The target is a bacterial PDZ domain-containing protein. The site is a helical stretch rich in tyrosine and methionine, together with a neighbouring strand and loops.

Target sequence: MAIAVDKLSAKPEFTKIVAQSNEGKSMGSVKVYVGTIPDYSYSGSGMKISGVKEGGPAEKGGLKAEDIIIKFGENEVKDIYGYMYAMSGYKPGDEVVVIVLRNNEEVPLNITLGSR

Starting binder, an 85-residue minibinder: SNSSAAEIDEEEAWDDFQDSFLRELEEEEEERRRRGGRGELSEEERKEIFEAVAERWKKIFEAIKRLIEEAKRRRRRRRKKRASS

Backbone model:
Amino acid sequence: MAIAVDKLSAKPEFTKIVAQSNEGKSMGSVKVYVGTIPDYSYSGSGMKISGVKEGGPAEKGGLKAEDIIIKFGENEVKDIYGYMYAMSGYKPGDEVVVIVLRNNEEVPLNITLGSR
Amino acid sequence: SNSSAAEIDEEEAWDDFQDSFLRELEEEEEERRRRGGRGELSEEERKEIFEAVAERWKKIFEAIKRLIEEAKRRRRRRRKKRASS
């Protein structure tokens, strides 16, 4: 509660808080990495991406800007939280089929998940 | 002011949000495993934890969206101003 109030102060300090959380210290756990960049303004079903990280799993798997992720493995993706929930069920090195909407067609893509 | 330094790096903001969210999720899952003894969390427990973390982070995510949209509007206004229409 107090943390949320501090983070809602309308200053560029949010960037500093988030950067400090990424100080590179060991987290003690390995998390799945895909390398997607969400389109924050998209409000439809699925998770639309505005791009992919250079050299990351998403780029290597063929994800492209403007794709709308609708399925991640066996999980349907209806929003960004559904996407993050689906990722939490996998491990680095897993191969997963991600289905996107691209030009109004469902396109299956094979993604080899990385680690953070 | 540093007007050029006020731009938000959308990729970095998303990376940082995702990393912080997943870290908190992992910490909450670990805490639940500790209290409940050892073993794996049930699907219901994992979903419950996820929803609680997601609820706490929704306000932060909405704040990120507002900052990005505000930065985009400020960019458009600066372009119009320089064009001297």
């Amino acid at each position: 509660m107090a943390i949320a109030v501090d983070k809602l102060s309308a200053k560029p300090e949010f960037t500093k808080i988030v950067a400090q959380s990424n100080e590179g210290k060991s987290m003690g756990s390995v998390k799945v990495y895909v390398g997607t960049i969400p389109d924050y303004s998209y409000s439809g079903s699925g998770m639309k991406i505005s791009g992919v990280k250079e050299g990351g799993p998403a780029e290597k798997g063929g994800l492209k800007a403007e794709d709308i992720i609708i399925k991640f493995g066996e999980n349907e993706v209806k929003d960004i939280y559904g996407y993050m929930y689906a990722m939490s069920g996998y491990k680095p090195g897993d191969e997963v089929v991600v289905i996107v909407l691209r030009n109004n067609e469902e396109v299956p893509l094979n993604i080899t998940l990385g680690s953070r | 002011s540093n007007s050029s330094a006020a731009e938000i790096d959308e990729e970095e903001a998303w990376d940082d949000f995702q990393d912080s969210f997943l870290r908190e999720l992992e910490e909450e899952e670990e805490e639940r495993r500790r209290r409940g003894g050892r073993g794996e969390l049930s699907e219901e427990e994992r979903k419950e934890i996820f929803e609680a973390v997601a609820e706490r982070w929704k306000k932060i995510f909405e704040a990120i969206k507002r900052l990005i949209e505000e930065a985009k509007r400020r960019r458009r206004r600066r372009r119009k101003k320089r064009a001297s229409s």

The binder lays two helices across target Ile80, Tyr81, Met84 and Tyr85, with Tyr40 to one side and Arg116 to the other. All structures here are modelled, and every verdict on binding is computed from them rather than measured. Edits are always to the binder, and each variant is compared with the working design, the best so far.

## Phe50Ser/Lys65Arg

In helix 2, binder Phe50 rests on target Tyr81, Met84 and Tyr85, and Lys65 on target Tyr40. The pair is predicted to impair binding. No reliable pose emerges. Serine probably leaves the hydrophobic patch uncovered, though the edits cannot be separated.

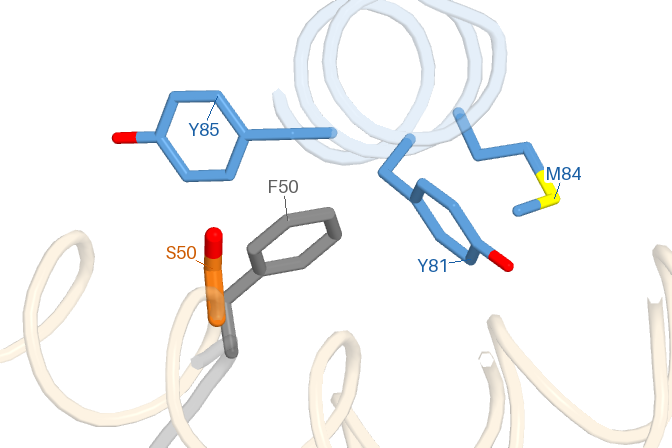
Phe50Ser beside target Tyr81, Met84 and Tyr85, with the old side chain gray, the new one orange and target residues blue. Dashes in these pictures mark polar contacts in a single prediction; a bond that most other predictions lack is treated as absent in the text.

## Ala13Val/Ser20Pro

Binder Ala13 grazes target Tyr40, while Ser20 has no steady partner. This variant is a poorer predicted binder. Its placement is also uncertain, perhaps because proline disrupts the middle of helix 1.

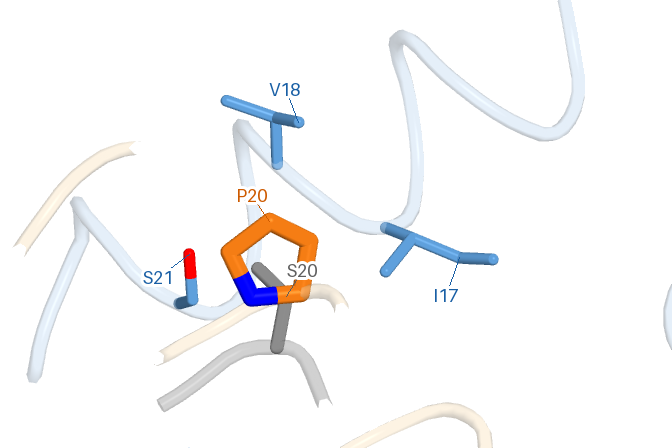
Ser20Pro near target Ile17, Val18 and Ser21.

## Glu10Pro/Asp19Ile

Binder Glu10, early in helix 1, brushes target Tyr40, and Asp19 forms a salt bridge with target Arg116. Predicted affinity increases, and this becomes the working design. In a shifted pose, Pro10 packs on Tyr40 and makes a backbone hydrogen bond to it, while Ile19 lies against Arg116. Proline suits the start of a helix, and arginine offers a greasy stem, so either edit could be responsible.

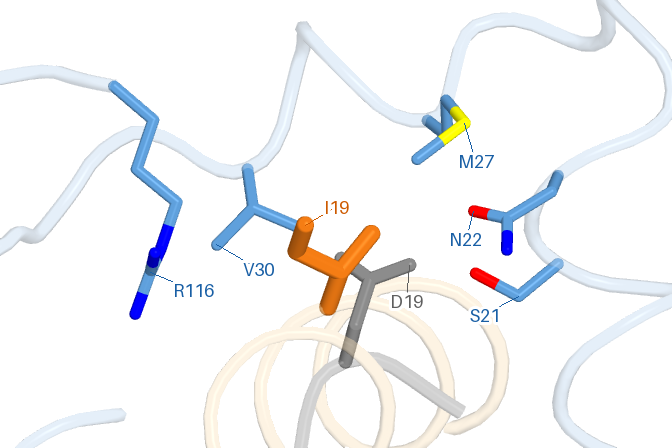
Asp19Ile with target Ser21, Met27, Val30 and Arg116.

## Asp16Gly

Binder Asp16, in helix 1, only skims target Val18. The edit is predicted to be helpful and is kept. Gly16 itself makes little contact, but the pose moves: binder Phe17 reaches target Ile80, binder Arg23 pairs with target Glu23, and binder Glu43 hydrogen-bonds to target Tyr85. Removing the side chain may let the helix settle better.

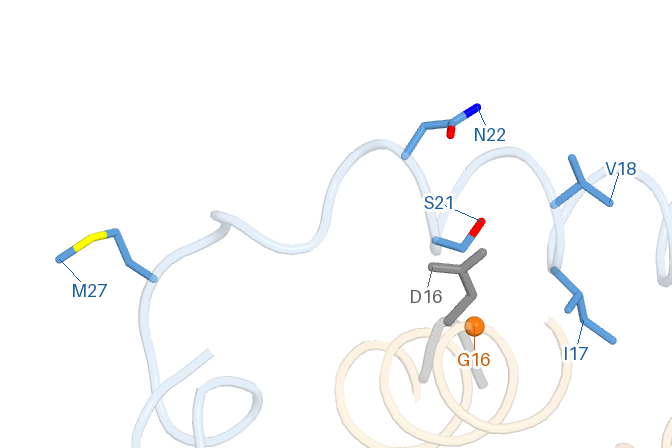
Asp16Gly near target Ile17, Val18 and Ser21.

## Ala13Val/Lys47Glu

Binder Ala13 lightly touches target Ile17 and Tyr40, and Lys47, in helix 2, brushes target Tyr85. The variant comes out far behind in the prediction. Neither new residue holds a contact, and hydrogen bonds from binder Pro10 to target Tyr40 and binder Trp14 to target Thr36 disappear. Branched valine may unsettle this end of helix 1, but it is not tested alone.

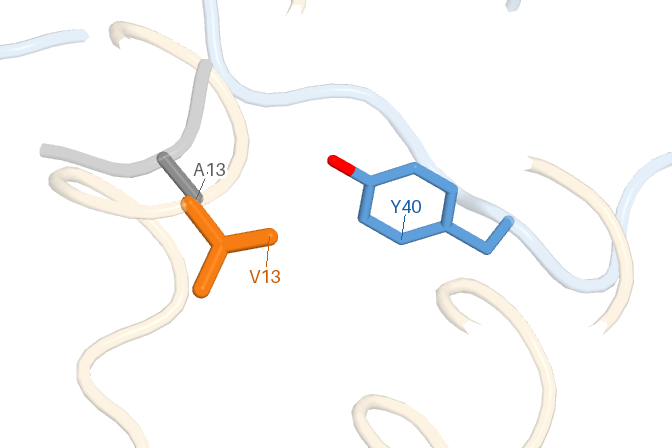
Ala13Val beside target Tyr40.

## Arg46Glu/Phe61Leu

In helix 2, binder Arg46 just reaches target Tyr85 and Ser88, and Phe61 sits against target Tyr40 and Ile80. Predicted affinity decreases. Glu46 finds no partner, and Leu61 keeps Ile80 but trades Tyr40 for target Tyr81. Shorter side chains may bridge these parts of the site less well.

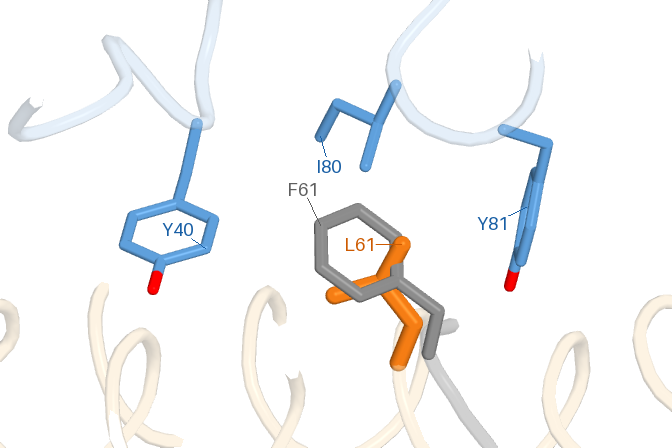
Phe61Leu among target Tyr40, Ile80 and Tyr81.

## Glu11Ala/Ile68Val

Binder Glu11 lies on target Ile37 and forms a salt bridge with target Lys53, while Ile68 meets target Tyr40. This is a better predicted binder and becomes the working design. Both smaller residues keep their packing partners, while the Lys53 bridge and the one from binder Arg23 to target Glu23 go. The contacts do not explain the gain.

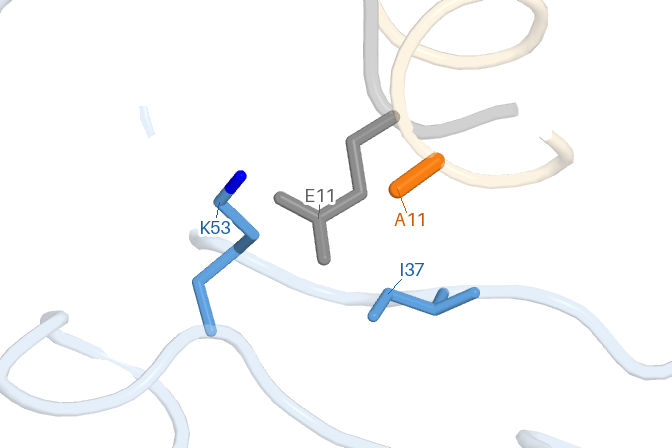
Glu11Ala with target Ile37 and Lys53.

## Trp14Phe/Gln18Glu

Binder Trp14, in helix 1, nestles among target Pro38, Met47, Ile80 and Tyr83 and hydrogen-bonds to target Thr36. Binder Gln18 rests on target Met84. Together the edits are predicted to be very harmful. Phe14 loses the Thr36 bonds and Met47, and Glu18's new salt bridge to target Arg116 apparently cannot compensate.

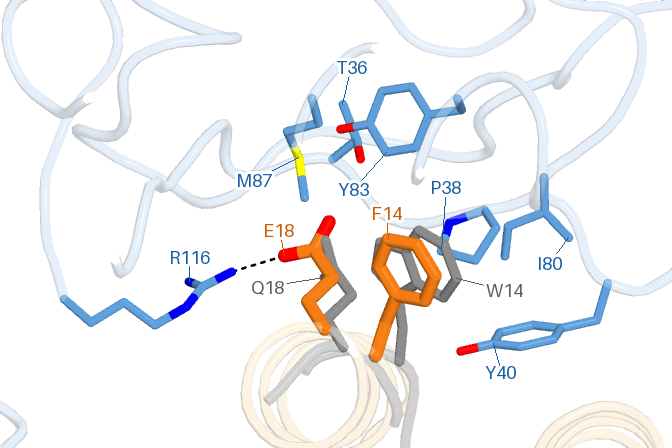
Trp14Phe/Gln18Glu with target Thr36, Pro38, Tyr83, Met87 and Arg116.

## Ile19Tyr/Arg23Thr

Along helix 1, binder Ile19 leans on target Arg116 and Arg23 on target Lys25. Predicted affinity is about unchanged, and the working design stays. Tyr19 keeps Arg116 and adds target Lys31, which Thr23 only grazes. This polar edge seems accommodating.

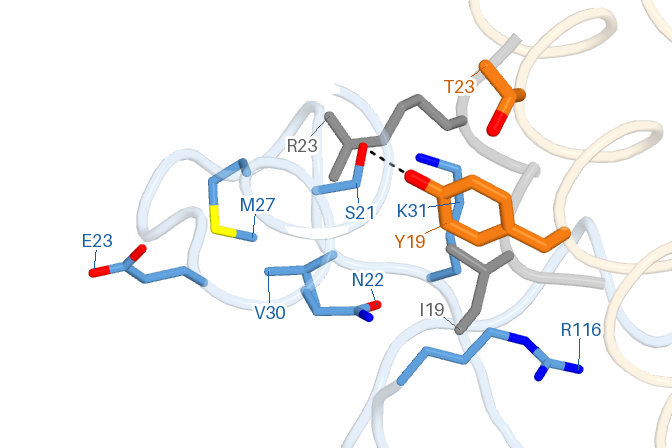
Ile19Tyr/Arg23Thr near target Met27, Val30, Lys31 and Arg116.

## Trp14Phe

Now only binder Trp14 changes, in its pocket beside target Thr36. Predicted affinity decreases sharply. In a shifted pose, Phe14 retains the hydrophobic neighbours and adds target Met84, but it has no ring NH to offer Thr36. Packing alone appears insufficient here.

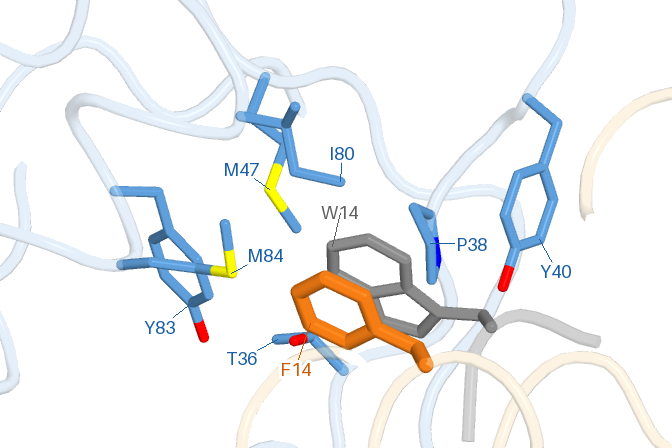
Trp14Phe among target Thr36, Pro38, Met47, Ile80, Tyr83 and Met84.

## Lys47Glu/Lys65Arg

In the working design, binder Lys47 lies along target Tyr85 and Lys65 along target Tyr40. The variant comes out behind in the prediction. Arg65 preserves its contact, whereas Glu47 loses Tyr85. That makes glutamate the likelier cause, since lysine's long, positively tipped chain suits an aromatic ring better.

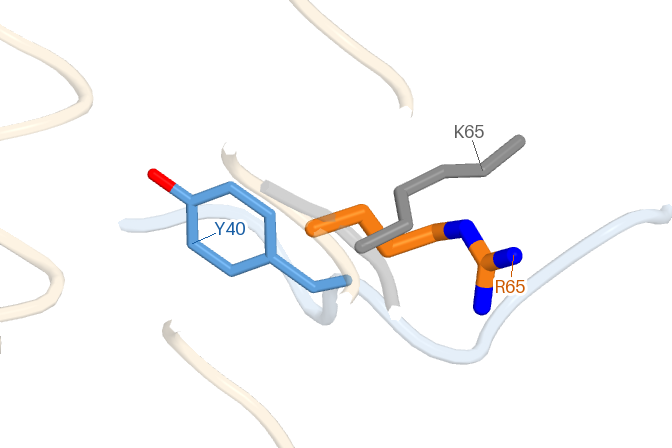
Lys65Arg beside target Tyr40.

## Leu22Gln/Ala54Gln

Binder Leu22, in helix 1, contacts target Val30, Met84 and Ser88, and Ala54, in helix 2, faces target Tyr81. The pair is predicted to impair binding. Gln22 abandons those partners for target Lys31. Gln54 stays on Tyr81, but binder Lys58 leaves it. Polar amides probably suit these largely hydrophobic spots poorly.

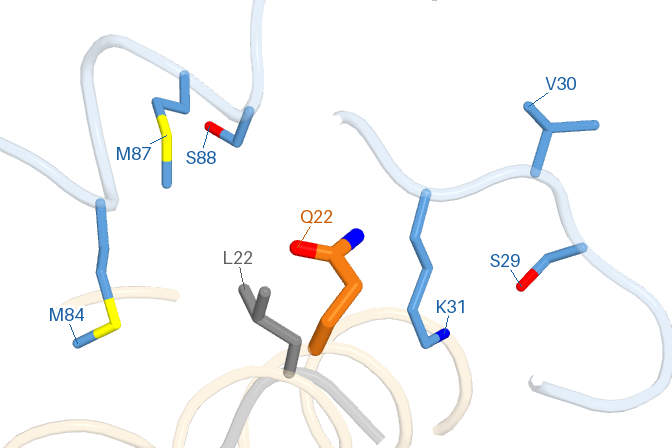
Leu22Gln with target Val30, Lys31, Met84 and Ser88.

## Trp14Phe/Glu69Leu

The edit to binder Trp14, which bonds to target Thr36, is combined with one at Glu69, in helix 2, which skims target Tyr40 and Ser41. The result is a much poorer predicted binder. Leu69 packs on both, but binder Ile64 loses Tyr40 and Phe14 again lacks the Thr36 bonds. The added packing does not seem to replace tryptophan's contribution.

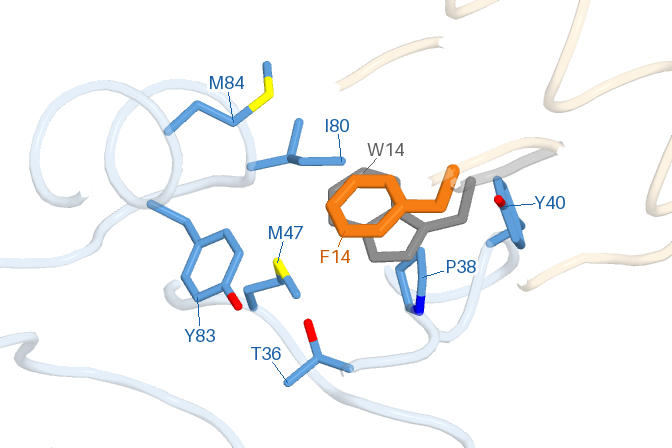
Trp14Phe with target Thr36, Pro38, Met47, Ile80 and Tyr83.

## Phe17His/Ala63Pro

Binder Phe17 packs against target Ile80, while Ala63 has no steady target contact. Predicted affinity decreases steeply. The pose changes, and His17 hydrogen-bonds to target Tyr40 and Tyr81, but binder Pro10 releases Tyr40 and binder Trp14 loses a bond to target Thr36. Either the more polar ring or a proline inside helix 2 could be the cause.

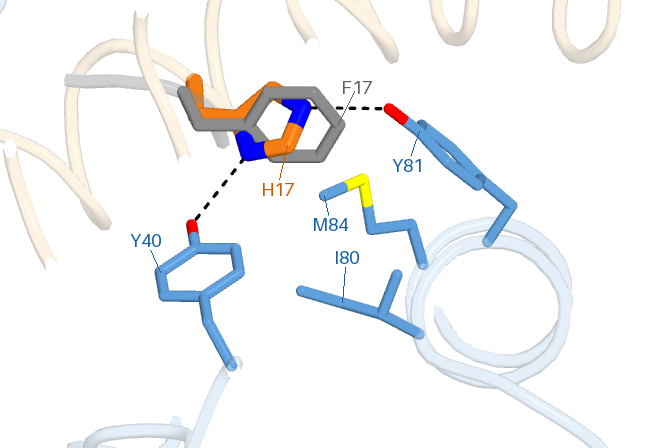
Phe17His among target Tyr40, Ile80, Tyr81 and Met84.

## Trp14His/Ile60Met

Binder Trp14 fills the pocket by target Thr36 and Pro38, and Ile60, in helix 2, has no lasting target partner. These edits are predicted to impair binding severely. The model finds no dependable pose. Histidine can donate a hydrogen bond but is probably too small and polar for the pocket, although Met60 may contribute.

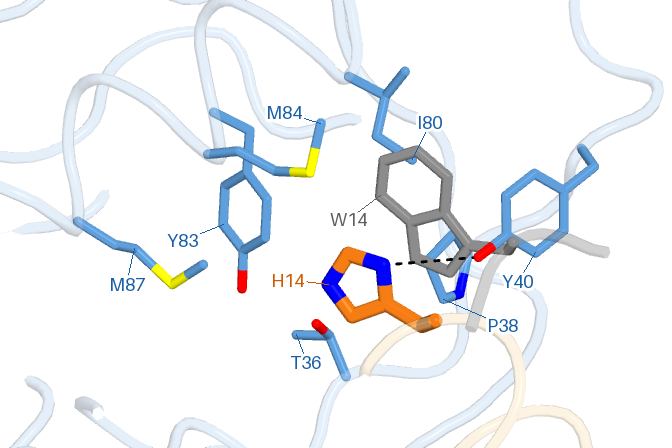
Trp14His with target Thr36, Pro38, Ile80 and Tyr83.

## Arg46Met/Val68Phe

Binder Arg46 now hydrogen-bonds to target Tyr85 and Ser88, and Val68 touches target Tyr40. This variant falls behind in the prediction. Met46 cannot make those bonds and scarcely reaches Tyr85, while Phe68 stays on Tyr40 in a shifted pose. Lost polar contacts and added bulk are both plausible reasons.

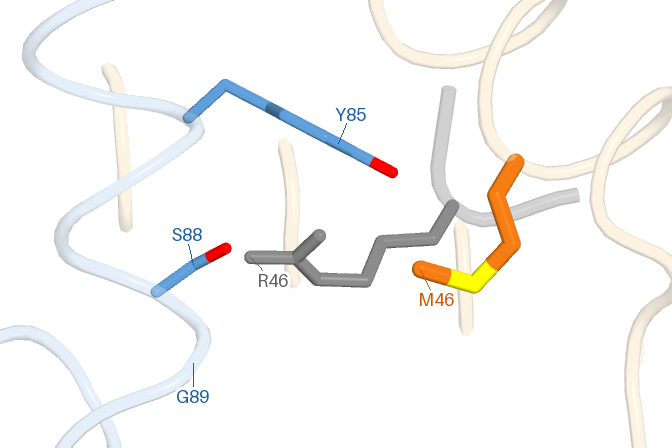
Arg46Met near target Tyr85, Ser88 and Gly89.

## Gln18Glu

Binder Gln18, lying on target Met84, is edited alone. The change is predicted to be strongly harmful. Glu18 gains target Met87 and a salt bridge to target Arg116, yet binder Trp14 loses target Met47 and a bond to target Thr36, and binder Phe17 leaves target Ile80. A charge against methionines may be costly, or the bridge may pull helix 1 out of place.

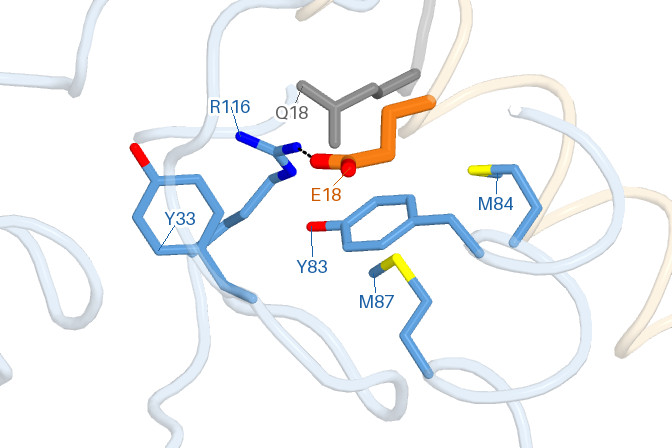
Gln18Glu with target Tyr83, Met84, Met87 and Arg116.

## Ala83Gly

Binder Ala83, at the far end of helix 2, makes no steady target contact. The edit is predicted to be harmless, with no real gain, and is not kept. Gly83 likewise stays clear of the target, which probably explains the indifference.

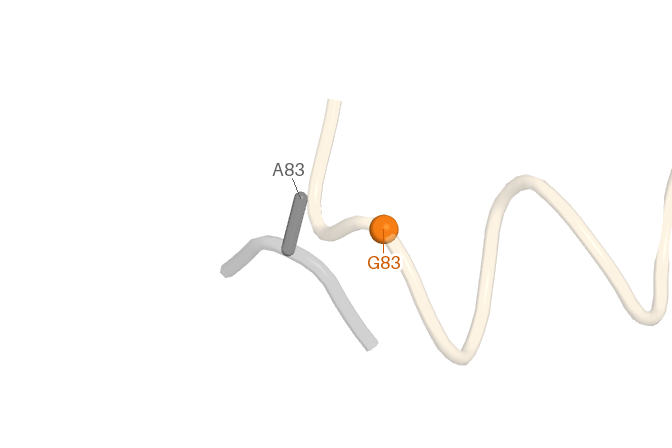
Ala83Gly, with no target residue close enough to be drawn.

## Pro10Leu/Phe21Tyr

Binder Pro10 holds target Tyr40, and Phe21, in helix 1, covers target Tyr81 and Met84. The variant is a far poorer predicted binder. As the pose shifts, Leu10 loses the backbone bond to Tyr40, Tyr21 moves to target Tyr85 and Ser88, and binder Trp14 lets go of target Thr36. The added hydroxyl may fit the hydrophobic patch badly, or the helix may need its proline.

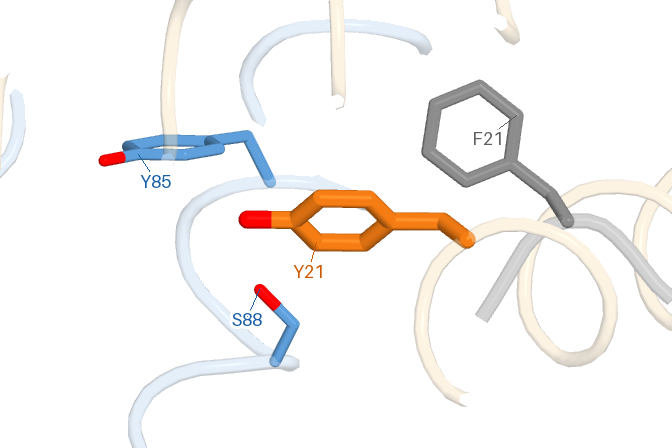
Phe21Tyr beside target Tyr85 and Ser88, with the old binder laid onto the new pose.

## What the predictions favor

The best design carries Glu10Pro/Glu11Ala/Asp16Gly/Asp19Ile/Ile68Val. It is a far better predicted binder than the start, with a confidently modelled interface.

Final sequence: SNSSAAEIDPAEAWDGFQISFLRELEEEEEERRRRGGRGELSEEERKEIFEAVAERWKKIFEAIKRLVEEAKRRRRRRRKKRASS

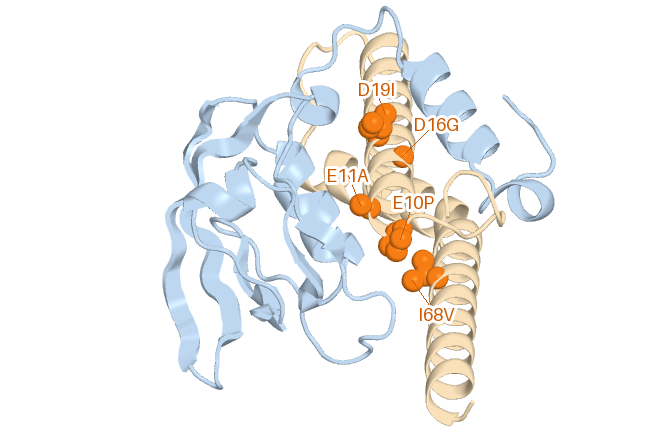
The final complex, with the target pale blue, the binder pale orange and side chains that differ from the start as orange spheres.

The predictions most clearly favor tryptophan at binder position 14, where it both fills the pocket of target Pro38, Met47, Ile80 and Tyr83 and bonds to Thr36. Single edits also favor glutamine over glutamate at binder 18, and glycine over aspartate at 16.

The remaining preferences rest on paired edits and are less certain. The target's helical face appears to want hydrophobic cover from binder Phe17, Phe21, Leu22, Phe50 and Phe61. Target Tyr85 suits the long, basic side chains of binder Arg46 and Lys47. Target Tyr40 is served by binder Pro10 and by Phe61, Ile64, Lys65 and Val68 along helix 2. Binder positions 19 and 23 seem more tolerant.

The predictions argue against smaller rings at binder 14, polar replacements over the hydrophobic face and, probably, proline in mid-helix. Salt bridges are a poor guide. The final design has one from binder Asp15 to target Arg116, but all four acidic residues replaced along the way were in helix 1, two of them in salt bridges, and adding an acid at binder 18 sharply lowers predicted affinity even though it forms a bridge.